# Shaping a minibinder against fructose-6-phosphate aldolase

The starting design was a 79-residue minibinder that laid its second strand alongside a strand of the target, bacterial fructose-6-phosphate aldolase. Its third strand and two helices supplied the surrounding contacts. All structures and binding outcomes here are computed predictions, with no affinity measurements behind them.

Target sequence: MVNVTLCFSAGQALLAAKAGAAFISPFVGRLDDICLDGLDLIADICTIYNNYEFKTEVLVASVRNPVHIIESAKMGADVATCPPNVIRQLYKHPLTDKGLAAFVEDWKNTGQSIL

Starting binder: GNERTLEFPSEEAALERFGKIGELVFIERDPKTGEISLGAAPMEFRPEVDENGNPILVAIADVSNLSPRQRERADLLFQ

The predicted pose of the binder on its target:
């Protein structure tokens, strides 16, 4: 059980962690699509995992904008799958977070193509 | 090496594993200082054909710019 995907609730995340999943993938944008705040799910998962010291890592999926990345990082998420247009938006965002600024610089140095 | 690959029987299976086609962005927090750093692994999904002629999708991640700790996490994701 490497990654439990299509996570839409904190209950699913709890069960996955207890089953020994390496990663849980909450779908933040899809929750936003049905008028739920997907970042609330990320916060709940991170809080639960921290409280119980689960080793399962949080892989944020369905990312639609830089706020999803930034807020998830602040909450303690571990990984995100990020479409190229969101990466480009992070380039243009006036970032004050030291880690985010370093990320943008590293990305430029790799010569990665955006498409 | 600097690549990690995983084969999938369909695009749906690949999306279930990674959530979306795109780059992996690893978030690390220094437990002593609380400092957050990010590492990106560009990811490509290549349509291929297996030995029986069935279409498959191959996920390929470039881990060359990831730290050793980030690579360990990528290895888990690509098991």
């Amino acid at each position: 059980m490497v990654n439990v995907t299509l996570c839409f609730s904190a209950g699913q995340a709890l069960l996955a962690a207890k089953a020994g999943a390496a990663f849980i993938s909450p779908f933040v944008g899809r929750l936003d699509d049905i008028c739920l705040d997907g970042l609330d799910l990320i916060a709940d998962i991170c809080t639960i995992y921290n409280n119980y010291e689960f080793k399962t890592e949080v892989l944020v999926a369905s990312v639609r904008n830089p706020v999803h990345i930034i807020e998830s990082a602040k909450m303690g998420a571990d990984v995100a799958t990020c479409p190229p247009n969101v990466i480009r938006q992070l380039y243009k965002h006036p970032l004050t977070d030291k880690g985010l600024a370093a990320f943008v610089e590293d990305w430029k140095n790799t010569g990665q193509s955006i498409l | 090496g600097n690549e990690r690959t995983l084969e999938f029987p369909s695009e749906e299976a690949a999306l279930e594993r990674f959530g979306k086609i795109g780059e992996l962005v690893f978030i690390e927090r220094d437990p002593k200082t609380g400092e957050i750093s990010l590492g990106a692994a560009p990811m490509e999904f290549r349509p291929e054909v297996d030995e029986n002629g069935n279409p498959i999708l191959v996920a390929i991640a470039d881990v060359s710019n990831l730290s050793p700790r980030q690579r360990e996490r990528a290895d888990l994701l690509f098991q």

Binder residues E23, V25 and I27 made backbone hydrogen bonds with target C82, A80 and D78, respectively. The binder's first helix lay near target T5 and L6, its third strand against target A73 and F103, and its second helix against target F23 and E57. Each trial mutated the best design so far, called the template, and was compared with it.

## The strands and the second helix

Trial 1 changed R to S at position 29 and G to M at position 39. Binder R29 had only grazed target A73, K74 and G76, as G39 had target F103. Predicted affinity was about the same, and the template stayed. S29 found no steady partner, while M39 rested on target D106. Contacts elsewhere came and went, perhaps cancelling out.

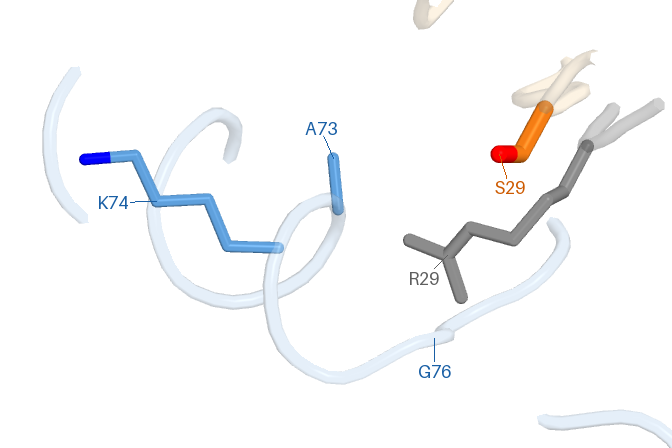
R to S at position 29 near target A73, K74 and G76, with the old side chain gray, the new one orange and target residues blue. Dashes in these pictures mark polar contacts in a single prediction; the description keeps to bonds found in a majority of the models.

Trial 2 changed L to Y at position 77, where the leucine had lain against target F23 and L59. The variant ranked level with the template and was set aside. The tyrosine kept those neighbors, reached target V79 and hydrogen-bonded to target E57. Binder L76 left target F23, however, which may have offset the additions.

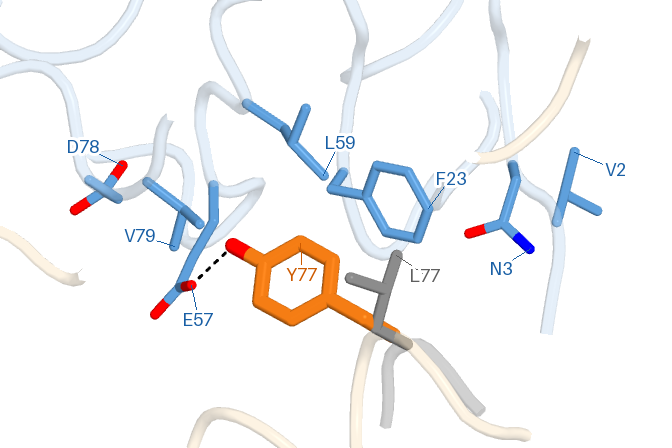
L to Y at position 77 among target F23, E57, L59 and V79.

Trial 3 combined E to Q at position 23 with F to A at position 26. Binder E23 had paired with target C82 and touched I87, and binder F26 had covered target V79. The mutations were predicted to diminish binding and were dropped. No reliable placement on the target emerged. Losing the aromatic ring was a plausible cause, but the two effects could not be separated.

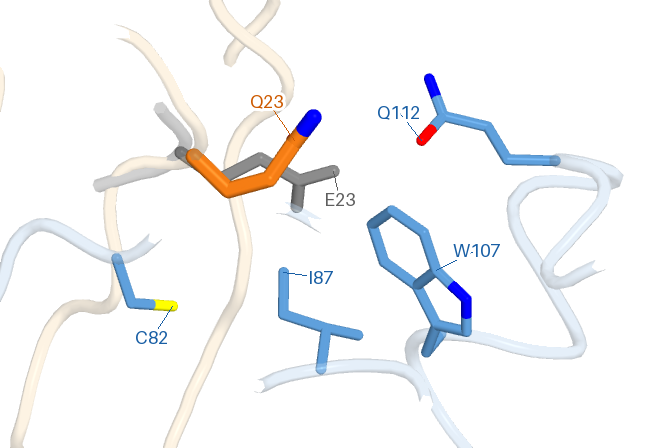
E to Q at position 23 near target C82, I87, W107 and Q112.

Trial 4 made E to D at position 35 and G to L at position 39. Binder E35 had formed a salt bridge with target K98, while G39 had brushed target F103. The ranking hardly moved, so the template remained. Neither new residue held a steady contact, suggesting that the salt bridge contributed little, as is common for charge pairs exposed to water.

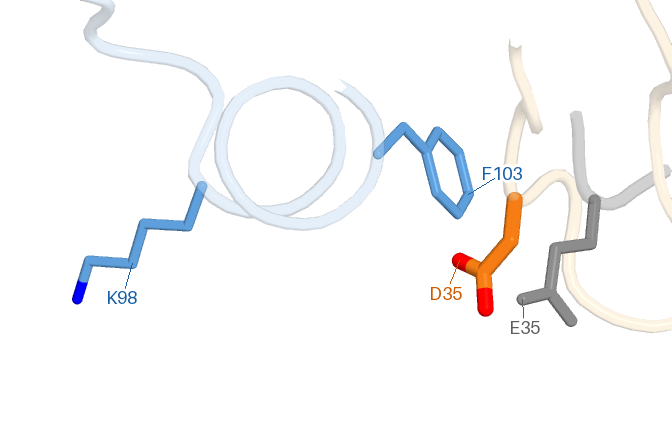
E to D at position 35, with target K98 and F103.

Trial 5 changed only F to R at position 26, removing the ring that lay on target V79. Predicted affinity was lower, and the phenylalanine was retained. The modelled complex was too uncertain to read contacts from. As with alanine in trial 3, the likely problem was the absence of a large nonpolar group beside the target's valine.

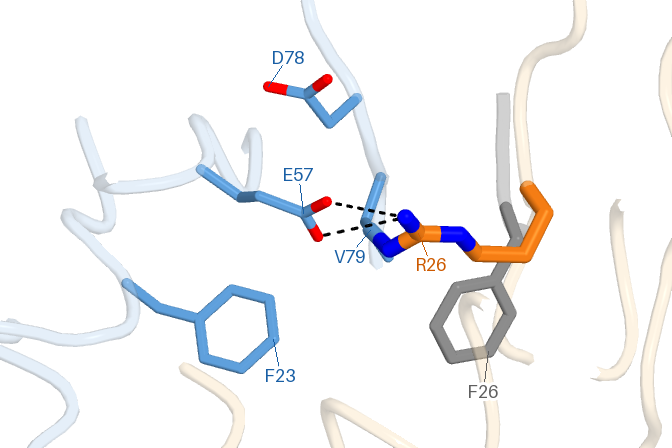
F to R at position 26 near target F23, E57, D78 and V79.

Trial 6 introduced A to T at position 40, whose alanine had touched target F103. This was expected neither to help nor to hurt, and was not kept. The threonine met target W107 and hydrogen-bonded to Q112, while binder I36 lost its backbone bond to target G99. New hydrogen bonds often just replace bonds to water, which may explain the flat result.

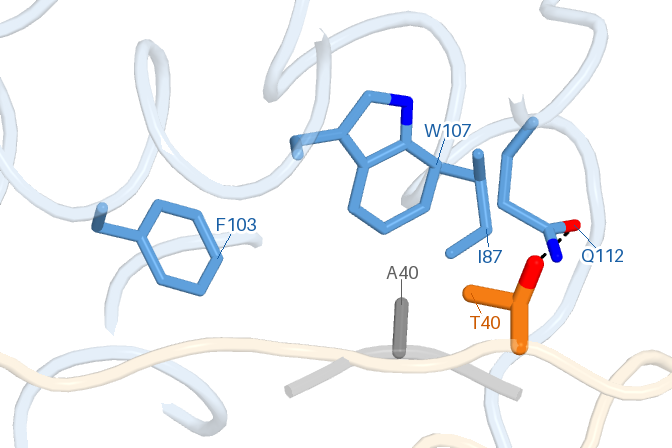
A to T at position 40 among target I87, F103, W107 and Q112.

Trial 7 paired I to V at position 27 with I to E at position 36. Both isoleucines had touched target A73. I27 had also met target A77 and D78, and I36 had bonded to the backbone of target G99. The variant ranked worse and was discarded. Its position on the target was uncertain, but a charge beside a nonpolar patch, a smaller residue at position 27, or both could have been responsible.

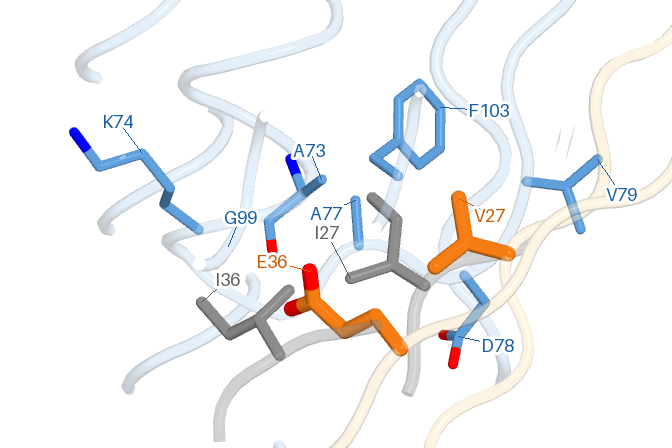
I to V at position 27 and I to E at position 36, with target A73, A77, D78 and G99.

Trial 8 made I to Y at position 21 and I to V at position 36. Binder I21 had skimmed target P83, while I36 had engaged target A73 and G99. Predicted binding was essentially unchanged, and the template stood. Y21 lay loosely by target C82, P83 and P84, and V36 only grazed target L100. Position 36 apparently tolerated a smaller nonpolar residue.

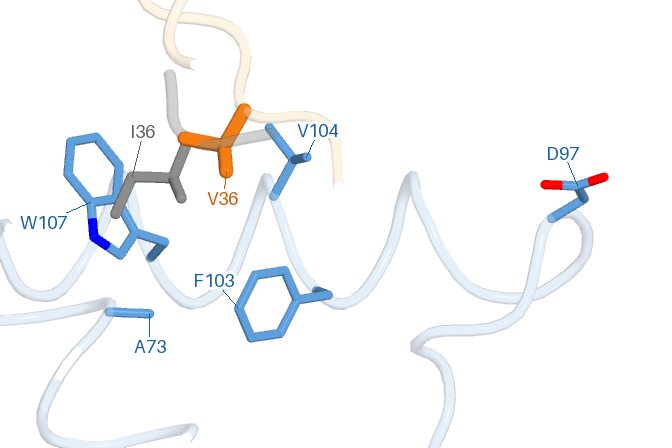
I to V at position 36 near target A73, D97 and F103.

## The hydrophobic face and the first helix

Trial 9 changed E to V at position 23 and A to L at position 40. The old side chains had rested on target I87 and F103, respectively. The result was a predicted gain, and this variant became the template. V23 kept the backbone bond to target C82 and the contact with I87, while L40 spanned target F103 and W107. Binder K20 also moved away from the like charge of target R64. A better match to this nonpolar surface probably helped, though neither mutation was tested alone.

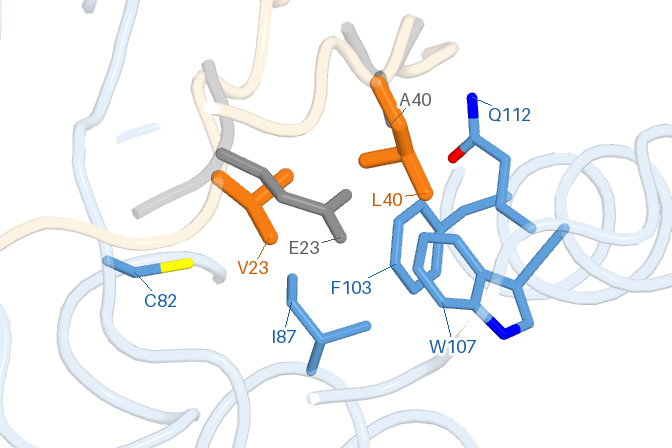
E to V at position 23 and A to L at position 40, with target C82, I87, F103 and W107.

Trial 10 combined R to T at position 17 with L to F at position 40. Binder R17 had leaned on target N3, and L40 on target F103 and W107. With no appreciable change in predicted affinity, neither mutation was adopted. T17 made only glancing contacts. F40 touched target I87 and F103 but not W107, and binder L38 lost target F103, so the ring seemed to redistribute packing without improving it.

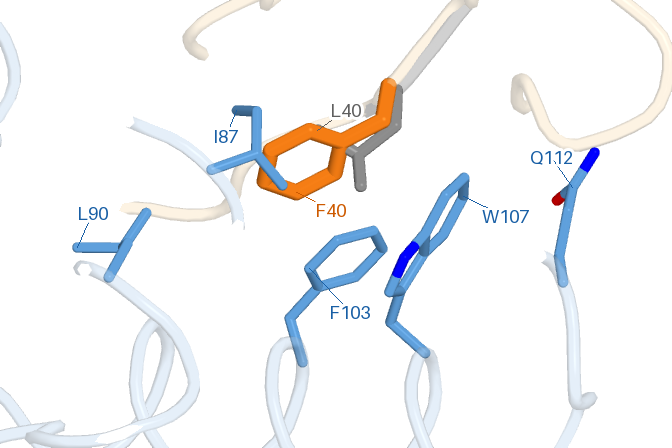
L to F at position 40 among target I87, L90, F103 and W107.

Trial 11 made I to E at position 27 and I to N at position 36. Binder I27 had contacted target A73, A77 and D78, and I36 target A73 and K74. A large predicted loss followed, and both isoleucines stayed. The binder could not be placed with confidence. As in trial 7, polar groups probably suited this patch poorly, since burying them strips away their water.

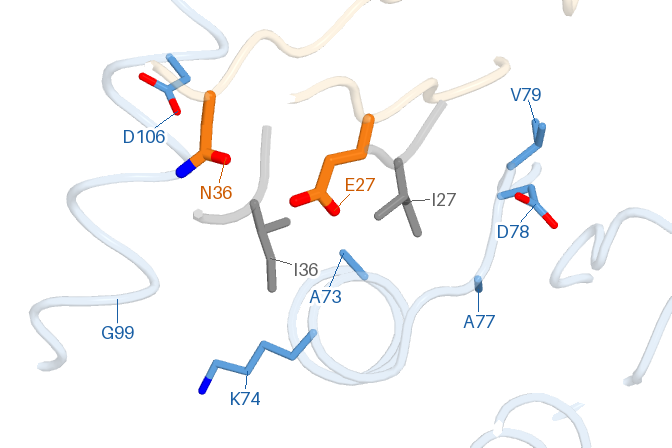
I to E at position 27 and I to N at position 36, with target A73, K74, A77 and D78.

Trial 12 changed V to W at position 25 and L to V at position 77. Binder V25 had both bonded to and nestled against target A80, while L77 had touched target F23 and L59. The variant ranked far worse and was abandoned. No dependable complex was obtained. Tryptophan may have been too bulky for the strand pairing, although shortening residue 77 could also have contributed.

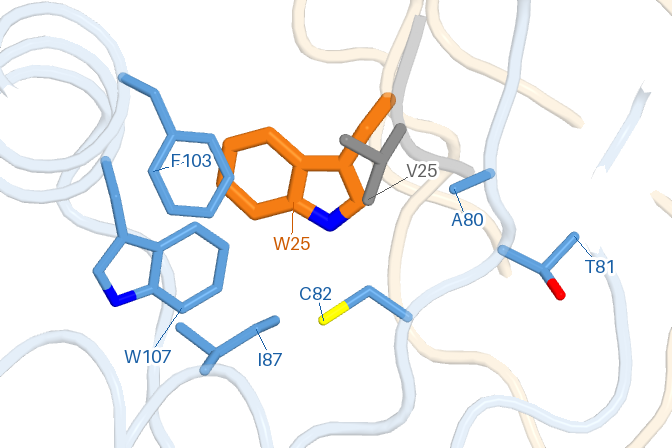
V to W at position 25 near target A80, C82, I87 and F103.

Trial 13 introduced R to L at position 17 and V to H at position 25, replacing residues that had touched target N3 and A80, respectively. Predicted affinity was much lower, so the template was kept. Again the contacts could not be trusted. Position 17 had accepted threonine in trial 10, whereas both variants with a ring at position 25 fared badly, which pointed toward the histidine without proving it responsible.

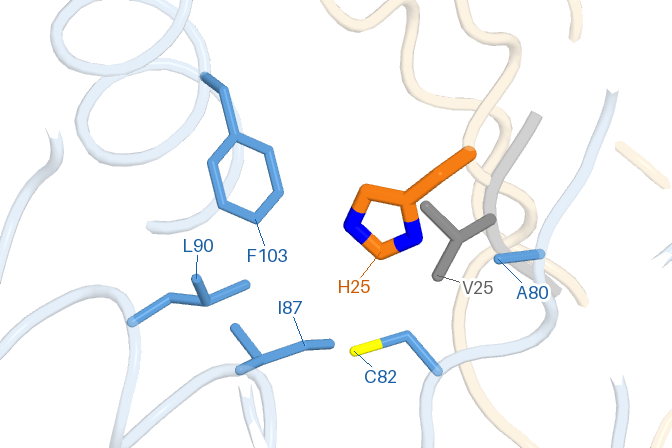
V to H at position 25 near target A80, C82, I87, L90 and F103.

Trial 14 paired E to P at position 16 with E to L at position 35. Binder E16 had made a backbone hydrogen bond to target T5 and touched L6, and E35 had lain against target K98. The pair ranked about even with the template and was not carried forward. P16 preserved its predecessor's contacts and added packing on target T5, while L35 met target A102. Neither glutamate side chain appeared essential.

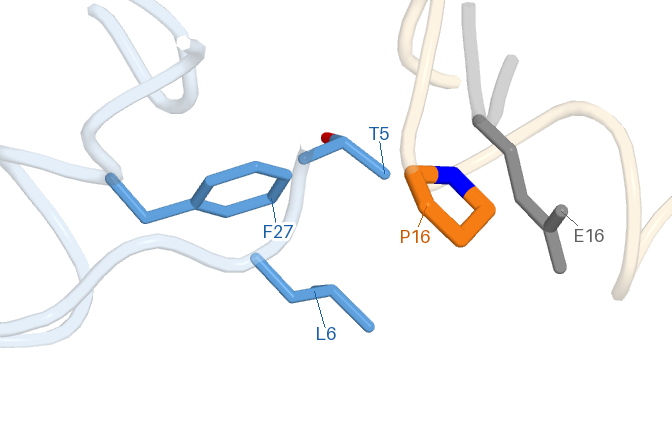
E to P at position 16, with target T5, L6 and F27.

## The flanks of the paired strand

Trial 15 changed L to R at position 76, in the second helix, where the leucine had touched target F23. The mutation was predicted to boost binding and entered the template. The arginine still lay against F23 and added a salt bridge to target E57, while binder R73 gained one to target D78. Arginine probably suited this site because its hydrocarbon stem could cover the ring while its charged tip reached the acid.

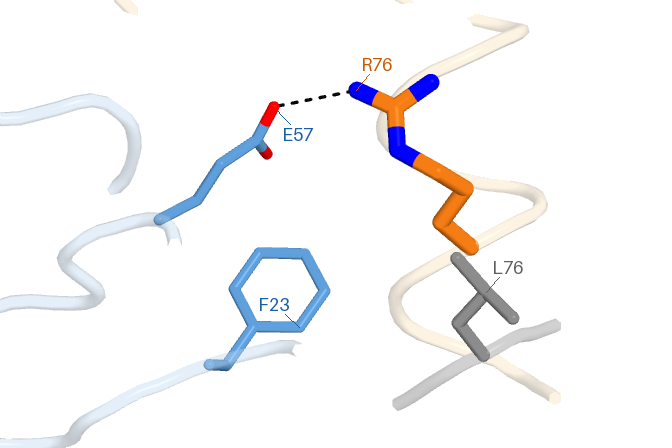
L to R at position 76 beside target F23 and E57.

Trial 16 made R to E at position 29. In this template, the arginine had hydrogen-bonded to the backbone of target A73 and K74. The charge reversal left predicted affinity about where it was, and R29 remained. The glutamate had no lasting contact. Together with the serine in trial 1, this suggested that position 29 mattered little.

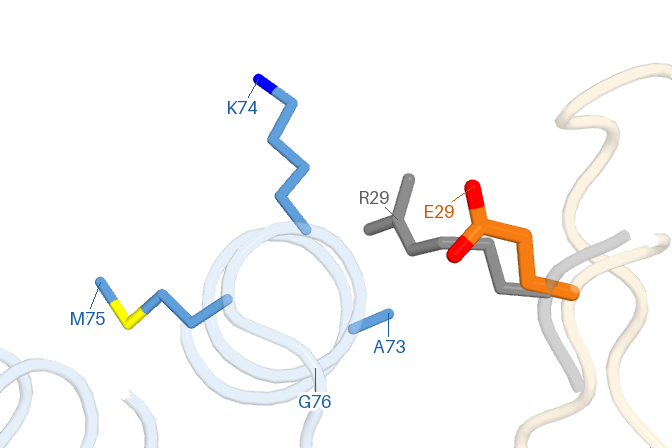
R to E at position 29 near target A73, K74, M75 and G76.

Trial 17 changed K to D at position 20 and I to Y at position 21, replacing loop residues that had only brushed target C82. Predicted affinity was higher, and both mutations were kept. D20 settled against target P83 and Y21 against P84, and binder V23 reached target W107. Aromatic rings often stack well on proline, and aspartate may have suited the vicinity of target R64 better than lysine. Y21 had brought no predicted gain in trial 8, but the template and partner mutation differed there, so neither change could take sole credit.

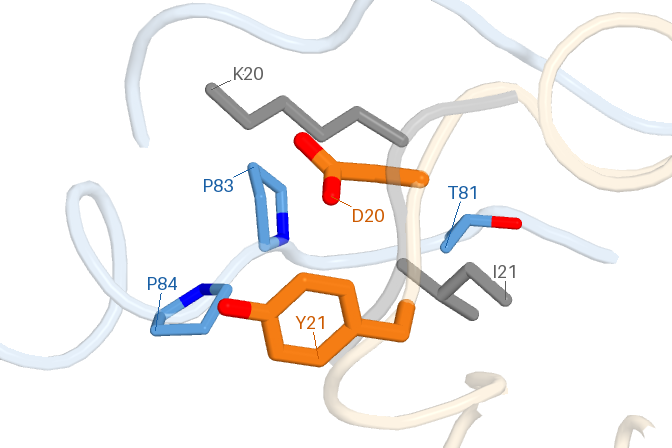
K to D at position 20 and I to Y at position 21, with target T81, P83 and P84.

## The whole interface

The design from trial 17 was the best overall and ranked far better than the start. It carried the new residues D20, Y21, V23, L40 and R76, and its interface was predicted with confidence.

Final binder: GNERTLEFPSEEAALERFGDYGVLVFIERDPKTGEISLGLAPMEFRPEVDENGNPILVAIADVSNLSPRQRERADRLFQ

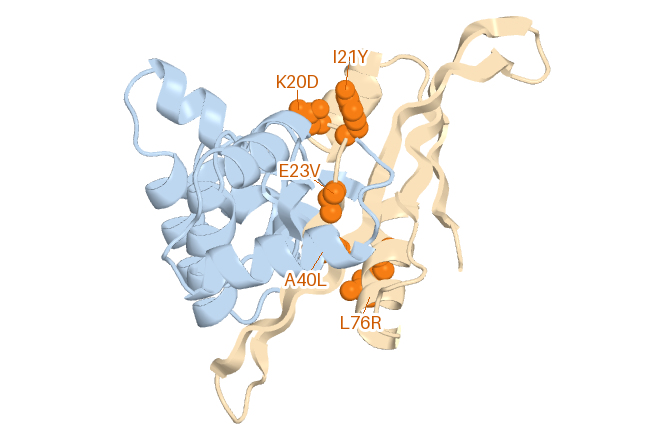
The final complex, with the target pale blue, the binder pale orange and side chains that differ from the start as orange spheres.

The predictions favored a binder strand paired with target D78, A80 and C82 and lined with nonpolar side chains: compact valines at positions 23 and 25, phenylalanine at 26 and isoleucine at 27. Beside it, they favored a nonpolar residue at binder position 36 and a leucine at 40 reaching target F103 and W107. On the flanks, they favored arginine at 76, joining binder R73 at the acidic patch of target E57 and D78, and the binder's D20 and Y21 together against target P83 and P84.

Binder positions 16, 29, 35 and 39 appeared tolerant. The changes to avoid, inferred mostly from paired mutations, were bulky rings at position 25, loss of the ring at 26, and charged or polar residues at 27 and 36.